User: How does a binder grip a surface where greasy side chains lie among charged groups and exposed backbone? My target is the ATP-binding protein of an iron ABC transporter from Erysipelotrichaceae, and my binder is a nanobody.

Target: MHIQTHDLAIGYQDHTILDNISITPPAHEISVILGANGCGKSTLLKTFSRLLKPKSGIVTLDRQNIHSLPPKKLAQSLSLLPQSPLVPEGMRVYDLVAQGRYPYLKMMGTLSEKDHQMIQDALAMMHIEDLKDRYIHELSGGQRQRVWIALALAQDPEVLLLDEPTTYLDISYQIELLDALMTLNKQKKTTIIMILHDINLAARYSSYVYAIAHDSIYEGVPSELITPALMQEVYHLNCQVVEDPISHTPLIIPLGKYHQDLE

Starting nanobody: EVQLVESGGGLVQPGGSLTLSCAASGFTYDYYTDAWYRQAPGKKRELVAGIMLGDLELYMDSVKGRFTISRDNAKNSVYLQMNSLRAEDTAVYYCARVVLDEKSGAQITHWGQGTLVTVSS

Predicted complex (target, then binder):
């Protein structure tokens, strides 16, 4: 399933952040969006998901304008985890994650054995099965983040959009999450588009990259796009780029006042 | 000024139906979560139904199959269709809208004043 933009302009209120955006993230692959804070990463992702109206242009899902799709049909095909999910108080973990299956229910229908298995698998993948009877408001920020990801996993969409999904997680759980997303992509061919802060993890876990700088979007495979010149343009960062000895992807080594690239 | 105004409450017999409406005004965000809560006499306010990211509908077990939440973004209105009403559904029903303050990144919940639903024979 292909999500595409056609002459898209994005922004808030009276300000256009980017325009003339016509991109086609590769289907069945993991794409990462890079850019400095405030450059429009989250705005672009929310516009992909219908959560934010475009200033102009359209977003399509398999050539259908996403604004013309019925809400239940869109929820079966596309799921977004925003950076700061808007969480209603008073829900228990299991009940919230189970709602990911409701787009598939017929009127008056009940959850099937397959639905319950998918809910359990999502809870287990995020290491929160022991929290299933807890209220969401009782959880830490990191625990709540995992619950929202589990909800998105239970929806089992063809396109999964994640806005900084590693926020609130310590490094070991960040790796477990990224491994889980890679497994999902490999097994179900889910198209994943996500925003990550860690450029080295982005290079390791993605096959395609979009980088936002000023009023431009650059795109390409990690090995071609992630260069010292791009890092200077996007982040104003002096760095070395070497080969990651494990993944054979670009590895950024930042340089600064006290740590230069010469011995 | 942002405002949420509920309407549609009233007296209804068990097994009856009622539609609650919530008119939102003054909101400038395109992204929000809407919810219905209720507070029975002597009880804490509890979530009934919500409509969240990607128009995902949420229902508490006690109302599943009987209540339906919907919203019409063009009219900036949220609805709760209540069918097969029971005495235990008697409560003041509140509309709530959760938004993100883009400057601070914090969630802000706005509440309506409530509308009374009484289910009695």
């Amino acid at each position: 399933m292909h999500i595409q933009t056609h002459d898209l302009a994005i922004g808030y209120q009276d300000h256009t952040i980017l325009d003339n955006i016509s991109i086609t993230p590769p289907a069945h692959e993991i794409s990462v969006i890079l850019g400095a804070n405030g450059c429009g990463k989250s705005t672009l992702l929310k516009t992909f998901s219908r959560l934010l109206k475009p200033k102009s242009g359209i977003v399509t899902l398999d050539r259908q304008n996403i604004h013309s799709l019925p809400p239940k049909k869109l929820a079966q095909s596309l799921s977004l985890l925003p950076q700061s999910p808007l969480v209603p108080e008073g829900m228990r973990v299991y009940d919230l994650v189970a709602q990911g299956r409701y787009p598939y229910l017929k009127m008056m229908g009940t959850l099937s054995e397959k639905d319950h298995q998918m809910i359990q698998d999502a809870l287990a993948m995020m290491h929160i099965e022991d929290l299933k009877d807890r209220y969401i408001h009782e959880l830490s920020g990191g625990q709540r983040q995992r619950v929202w990801i589990a909800l998105a996993l239970a929806q089992d969409p063809e396109v999964l959009l994640l806005d900084e999904p590693t926020t609130y997680l310590d490094i070991s759980y960040q790796i477990e999450l990224l491994d889980a997303l890679m497994t999902l992509n490999k097994q179900k061919k889910t198209t994943i588009i996500m925003i990550l802060h860690d450029i080295n993890l982005a290079a390791r876990y993605s096959s395609y990259v979009y980088a936002i700088a000023h009023d431009s979007i650059y795109e390409g495979v990690p090995s071609e796009l992630i260069t010292p010149a791009l890092m200077q343009e996007v982040y104003h960062l002096n760095c070395q780029v070497v080969e990651d000895p494990i993944s054979h992807t670009p590895l950024i080594i930042p340089l600064g006042k006290y740590h230069q690239d010469l011995e | 000024e942002v405002q949420l105004v509920e309407s549609g409450g009233g007296l209804v017999q068990p097994g009856g139906s009622l539609t609650l409406s919530c008119a939102a005004s003054g909101f400038t965000y395109d992204y929000y979560t809407d919810a219905w809560y209720r507070q029975a006499p002597g009880k804490k306010r509890e979530l009934v139904a919500g409509i969240m990211l990607g128009d995902l509908e949420l229902y508490m077990d006690s109302v599943k199959g009987r209540f339906t939440i919907s919203r019409d973004n063009a009219k900036n209105s949220v609805y709760l269709q209540m069918n097969s009403l029971r005495a235990e559904d008697t409560a003041v029903y509140y509309c709530a809208r959760v938004v993100l303050d883009e400057k601070s990144g914090a969630q802000i919940t706005h509440w309506g004043q409530g509308t009374l639903v009484t289910v009695s024979s």

Reply: It has to cover the nonpolar parts while leaving polar groups a partner or access to water. All structures and binding effects here are a model's predictions, plausible but unmeasured. Numbering is sequential along each chain, without an antibody scheme.

User: My colleague thinks swapping Val99 to Met in CDR3 weakens binding. Is that true?

Reply: No, predicted binding is comparable. Either side chain only grazes the target's Leu86, so the extra length seems to find little to hold, although the binder's Leu100 settles against target Ser84. The starting design remains our reference, the best so far.

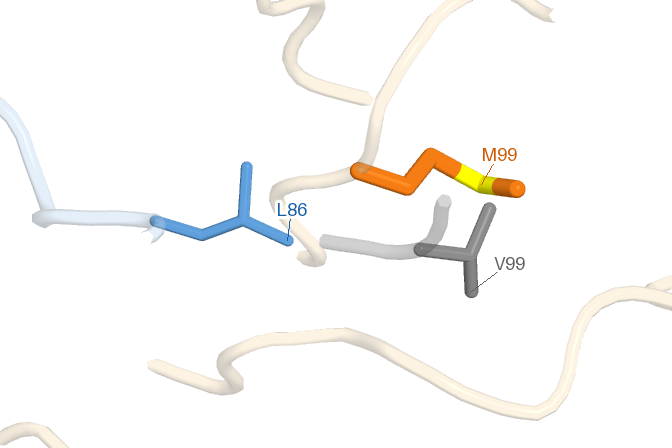
Val99 to Met near target Leu86, with the old side chain gray, the new one orange and target residues blue. Here and below, any dashes link polar atoms that lie close in one sampled model; the discussion ignores those that don't recur across predictions.

User: Could Val98 to Ser cost the binder some grip?

Reply: No, the modelled grip stays as before. The small, polar serine gives up most of valine's packing on target Leu86, while binder Leu100 gains contact with target Ser84, perhaps compensating. The reference stands.

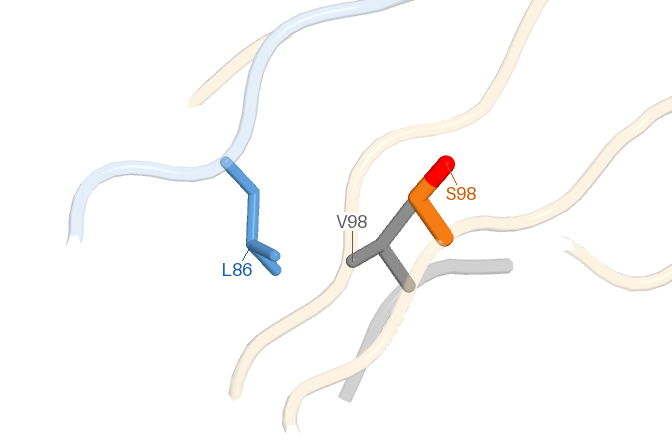
Val98 to Ser beside target Leu86.

User: Summarise the consequence of Gly105 to Ile.

Reply: Essentially unaltered binding is predicted. This CDR3 glycine brushes target Ser84, and isoleucine merely skims Ser84 and Tyr168, probably burying little. Binder Leu100 again meets Ser84, but the swap is not kept.

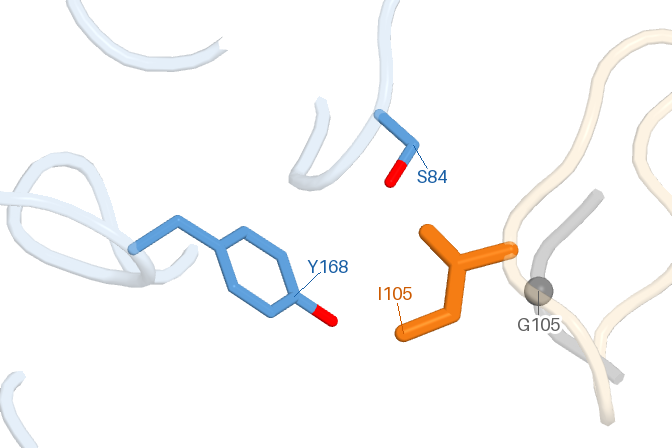
Gly105 to Ile near target Ser84 and Tyr168, with the old binder laid onto the new pose.

User: How does Leu100 to Pro fare against the reference?

Reply: It fares better in the prediction and becomes the reference. Leucine lightly touches the target's Lys46, Ser84 and Leu86, whereas proline rests firmly on Leu86. Its ring restricts the backbone and may steady CDR3, apparently outweighing the packing lost between binder Met52 and target Pro88, and binder Gln107 and target Leu86.

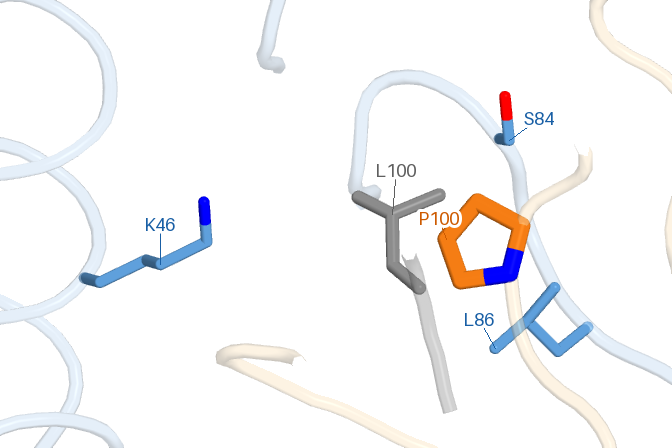
Leu100 to Pro among target Lys46, Ser84 and Leu86.

User: My colleague expects poorer binding from Leu56 to Thr. Do you agree?

Reply: No, computed binding is comparable. This CDR2 leucine lies against target Pro103 and Leu151, and threonine holds no lasting contact, so that packing appears dispensable. The reference keeps leucine.

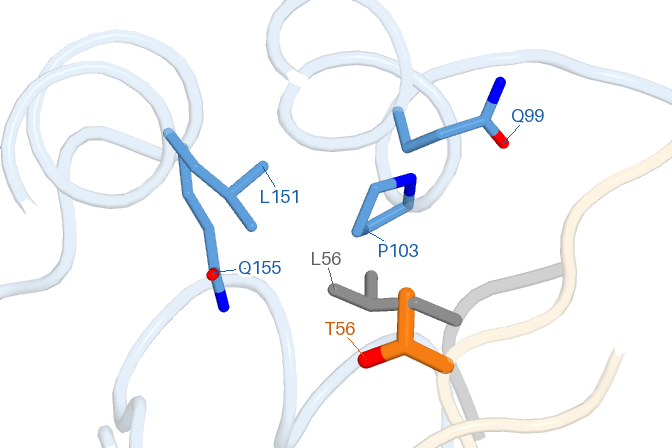
Leu56 to Thr with target Gln99, Pro103, Leu151 and Gln155.

User: Could Thr33 to Phe loosen the grip?

Reply: Yes, the predicted grip loosens, and the swap is dropped. Both side chains at this CDR1 position cover target Leu86 and Pro88, but phenylalanine lacks threonine's hydrogen bond to the Leu86 backbone. Binder Ala35 and Leu58 also lose Pro88, though Asp30 gains target Leu52. The ring may be too bulky here.

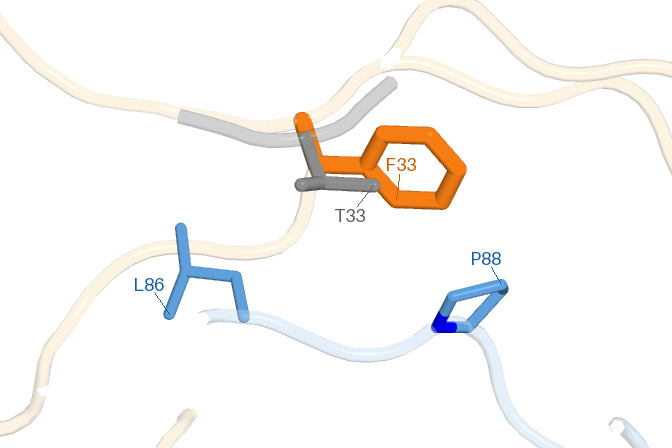
Thr33 to Phe beside target Leu86 and Pro88.

User: Summarise the effect of Asp30 to Met together with Glu102 to Gln.

Reply: Reduced binding is expected, so neither is kept. In CDR1, Asp30 forms a salt bridge with target Lys46 and a hydrogen bond with Tyr12; neutral methionine retains only packing on Tyr12. Binder Tyr31, Met52 and Leu56 lose contacts too. Position 102 in CDR3 has no steady contact either way, which points toward position 30 without isolating it.

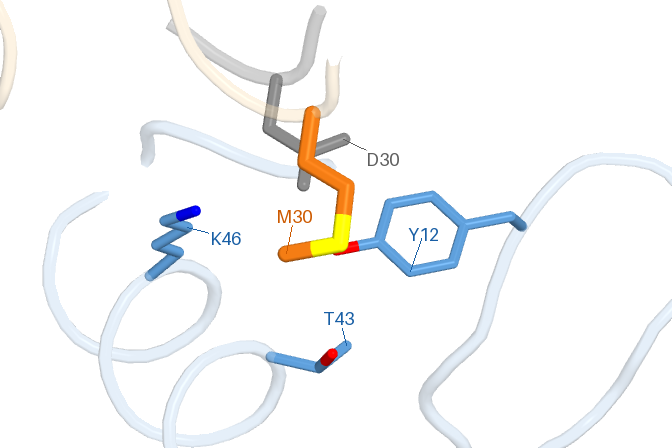
Asp30 to Met with target Tyr12, Thr43 and Lys46.

User: How does Gly54 to Leu fare?

Reply: Better, by prediction, and this candidate becomes the reference. Glycine in CDR2 just brushes target Ala75, while leucine reaches lightly toward Ser49, Leu51 and Leu80, a largely nonpolar patch. Binder Met52 regains target Pro88, and binder Pro100 adds target Ser84, so the benefit may be partly indirect.

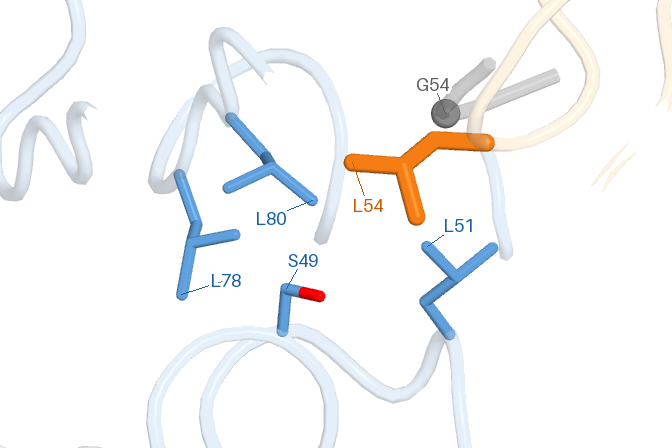
Gly54 to Leu near target Ser49, Leu51, Leu78 and Leu80.

User: Does Pro100 to Trp bind more poorly, as my colleague suspects?

Reply: Yes, the prediction agrees with your colleague. Tryptophan lies against target Ser84 and Leu86 just as proline does, and binder Leu47 even gains target Met91. The contacts don't explain the decline, though losing proline's rigidity might. Proline stays.

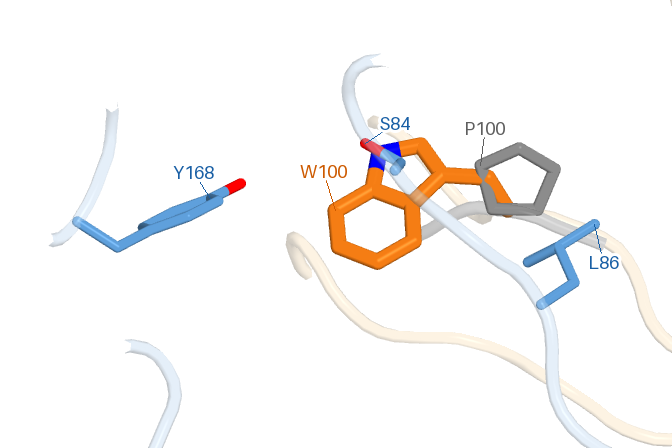
Pro100 to Trp with target Ser84, Leu86 and Tyr168.

User: Could Tyr31 to Asn plus Glu57 to Asp cost some grip?

Reply: Yes, the modelled grip loosens, leaving the reference unchanged. Tyr31 in CDR1 spreads across target Leu51, Pro82 and Leu86 and hydrogen-bonds to the Ser84 backbone. The shorter asparagine hardly reaches Ser84 and Leu86. Binder Asp30 also lets go of target Tyr12, and binder Leu53 of target Leu80. Either acid at CDR2 position 57 only skims the target, so the missing ring is the likelier cause.

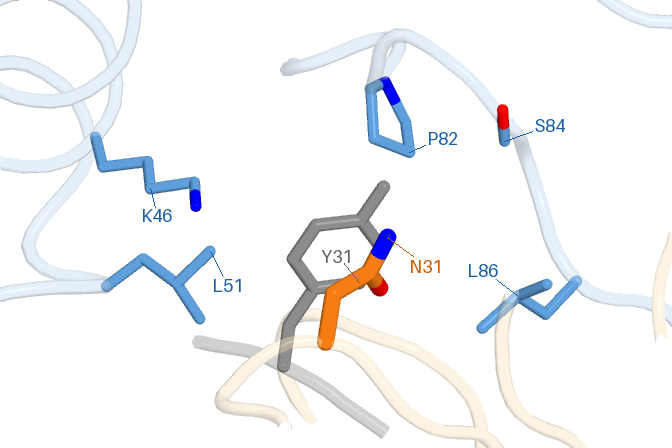
Tyr31 to Asn among target Lys46, Leu51, Pro82, Ser84 and Leu86.

User: Sum up what Thr109 to Tyr does.

Reply: It reduces predicted binding and is set aside. This CDR3 threonine hydrogen-bonds to target Glu89, while tyrosine bonds to the backbone of Val87 and Glu89. Binder Gln107 gains packing on target Leu86, but binder Pro100 loses target Ser84. The larger side chain may shift the loop unfavorably.

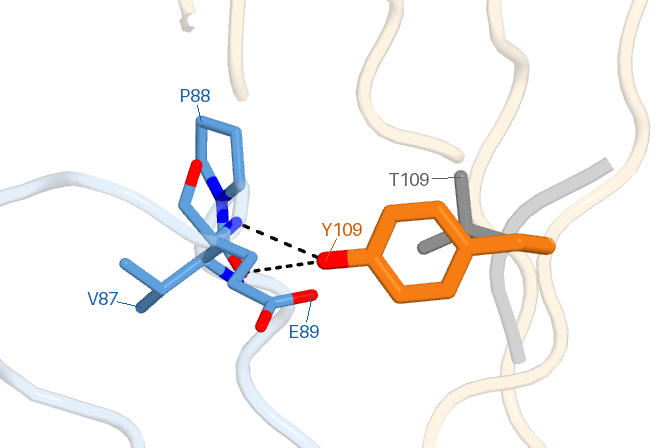
Thr109 to Tyr beside target Val87, Pro88 and Glu89.

User: How does the candidate with Asp30 to Tyr and Leu56 to Ile fare?

Reply: Far worse in the model, so the reference holds. Tyrosine lies on target Tyr12 and Leu52 but forfeits the Lys46 salt bridge and Tyr12 hydrogen bond. Isoleucine keeps little of leucine's contact with target Gln99. Elsewhere, binder Leu54 gains target Leu78 and binder Pro100 loses target Ser84. The lost charge is again a suspect, though either swap could contribute.

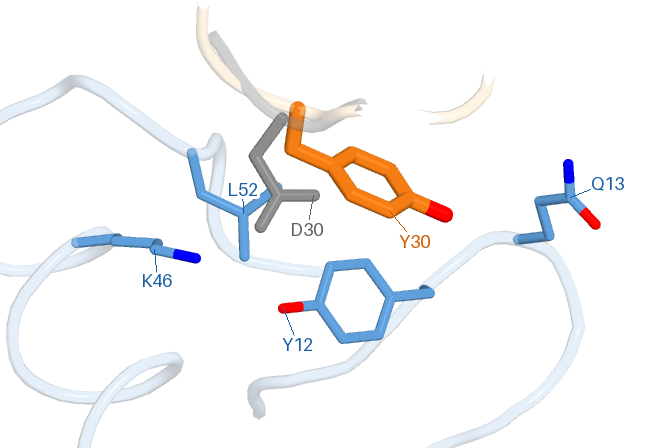
Asp30 to Tyr with target Tyr12, Gln13, Lys46 and Leu52.

User: My colleague thinks Tyr31 to Val weakens binding. What is your opinion?

Reply: Your colleague's view matches the prediction, and tyrosine stays. Valine only grazes target Leu86, abandoning Leu51, Pro82 and the Ser84 backbone bond, and binder Asp30 again loses target Tyr12. This lone swap suggests that being nonpolar is not enough without tyrosine's reach.

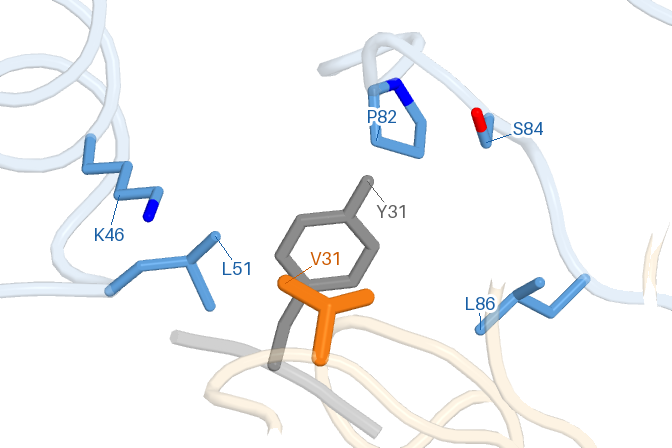
Tyr31 to Val among target Lys46, Leu51, Pro82, Ser84 and Leu86.

User: Could Tyr29 to Glu with Thr33 to Val weaken the grip?

Reply: No, the predicted grip tightens, and both enter the reference. Position 29 in CDR1 makes no steady contact before or after. Valine, close to threonine in shape, still covers target Leu86 and Pro88 without the backbone hydrogen bond, hinting that phenylalanine's trouble is size. CDR2 also resettles: Asp55 and Leu56 gain target Pro71 and Ala75, while packing on target Leu80, Leu96 and Gln99 is lost. Neither swap can take sole credit.

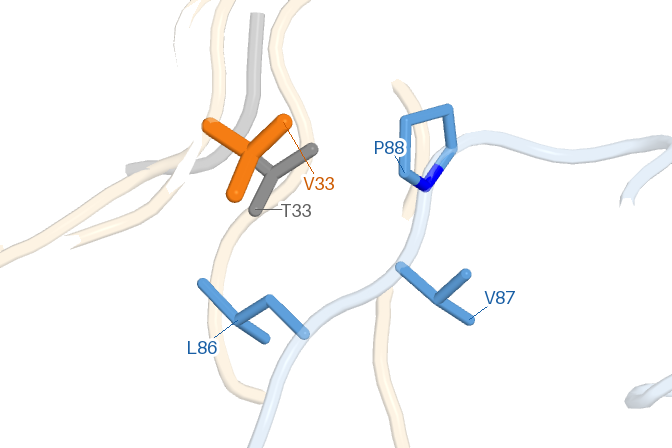
Thr33 to Val beside target Leu86, Val87 and Pro88.

User: Summarise the consequence of Leu53 to Val with Val98 to Ile.

Reply: Reduced binding is computed, and neither is kept. Shortening CDR2 residue 53 leaves only a light touch on target Pro82, while isoleucine at 98 preserves packing on target Leu86. The binder also trades contacts with target Pro71 and Ala75 for ones with Pro88 and Gln99. Lost reach at 53 is a plausible cause, but it is not isolated.

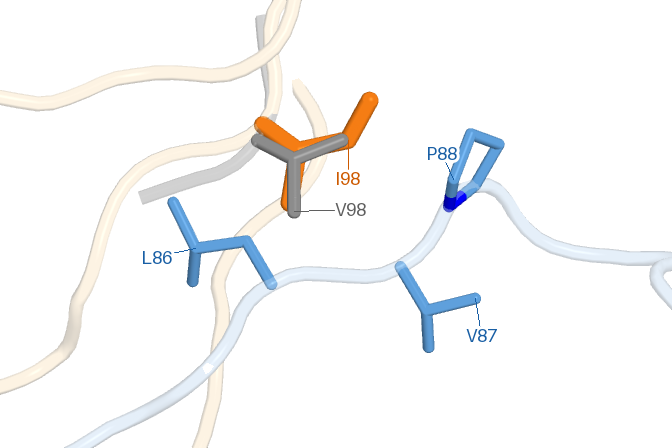
Val98 to Ile beside target Leu86, Val87 and Pro88.

User: Which design is best overall?

Reply: The one combining Tyr29 to Glu, Thr33 to Val, Gly54 to Leu and Leu100 to Pro. It is predicted to be far better than the start, with a confidently modelled interface.

Final nanobody: EVQLVESGGGLVQPGGSLTLSCAASGFTEDYYVDAWYRQAPGKKRELVAGIMLLDLELYMDSVKGRFTISRDNAKNSVYLQMNSLRAEDTAVYYCARVVPDEKSGAQITHWGQGTLVTVSS

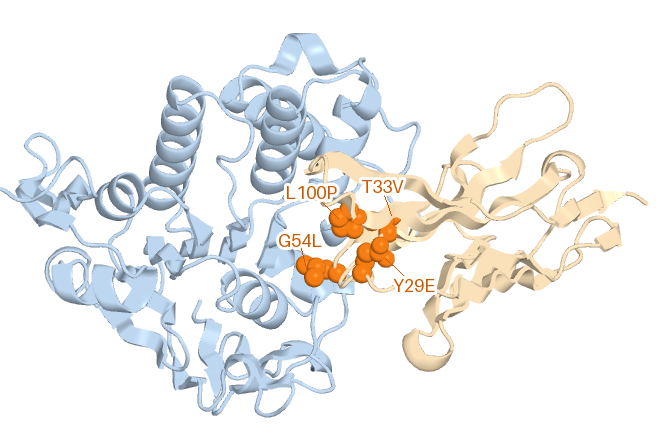
The final complex, with the target pale blue, the binder pale orange and side chains that differ from the start as orange spheres.

User: What does this target want from a binder?

Reply: The predictions favor compact nonpolar side chains around target Leu86 and Pro88, supplied by binder Val33, Val98 and Pro100, although 98 tolerates serine. They favor tyrosine at binder position 31, spanning target Leu51, Pro82 and Leu86, and aspartate at 30, facing target Lys46. Leucines at 53 and 54 cover target Pro82 and Leu51, while binder Tyr37, Gln107 and Thr109 provide hydrogen bonds along target Val87 and Glu89.

They disfavor large aromatics at binder positions 33, 100 and 109, and small replacements for Tyr31. On the weaker evidence of paired swaps, they also disfavor neutralising Asp30 or shortening Leu53.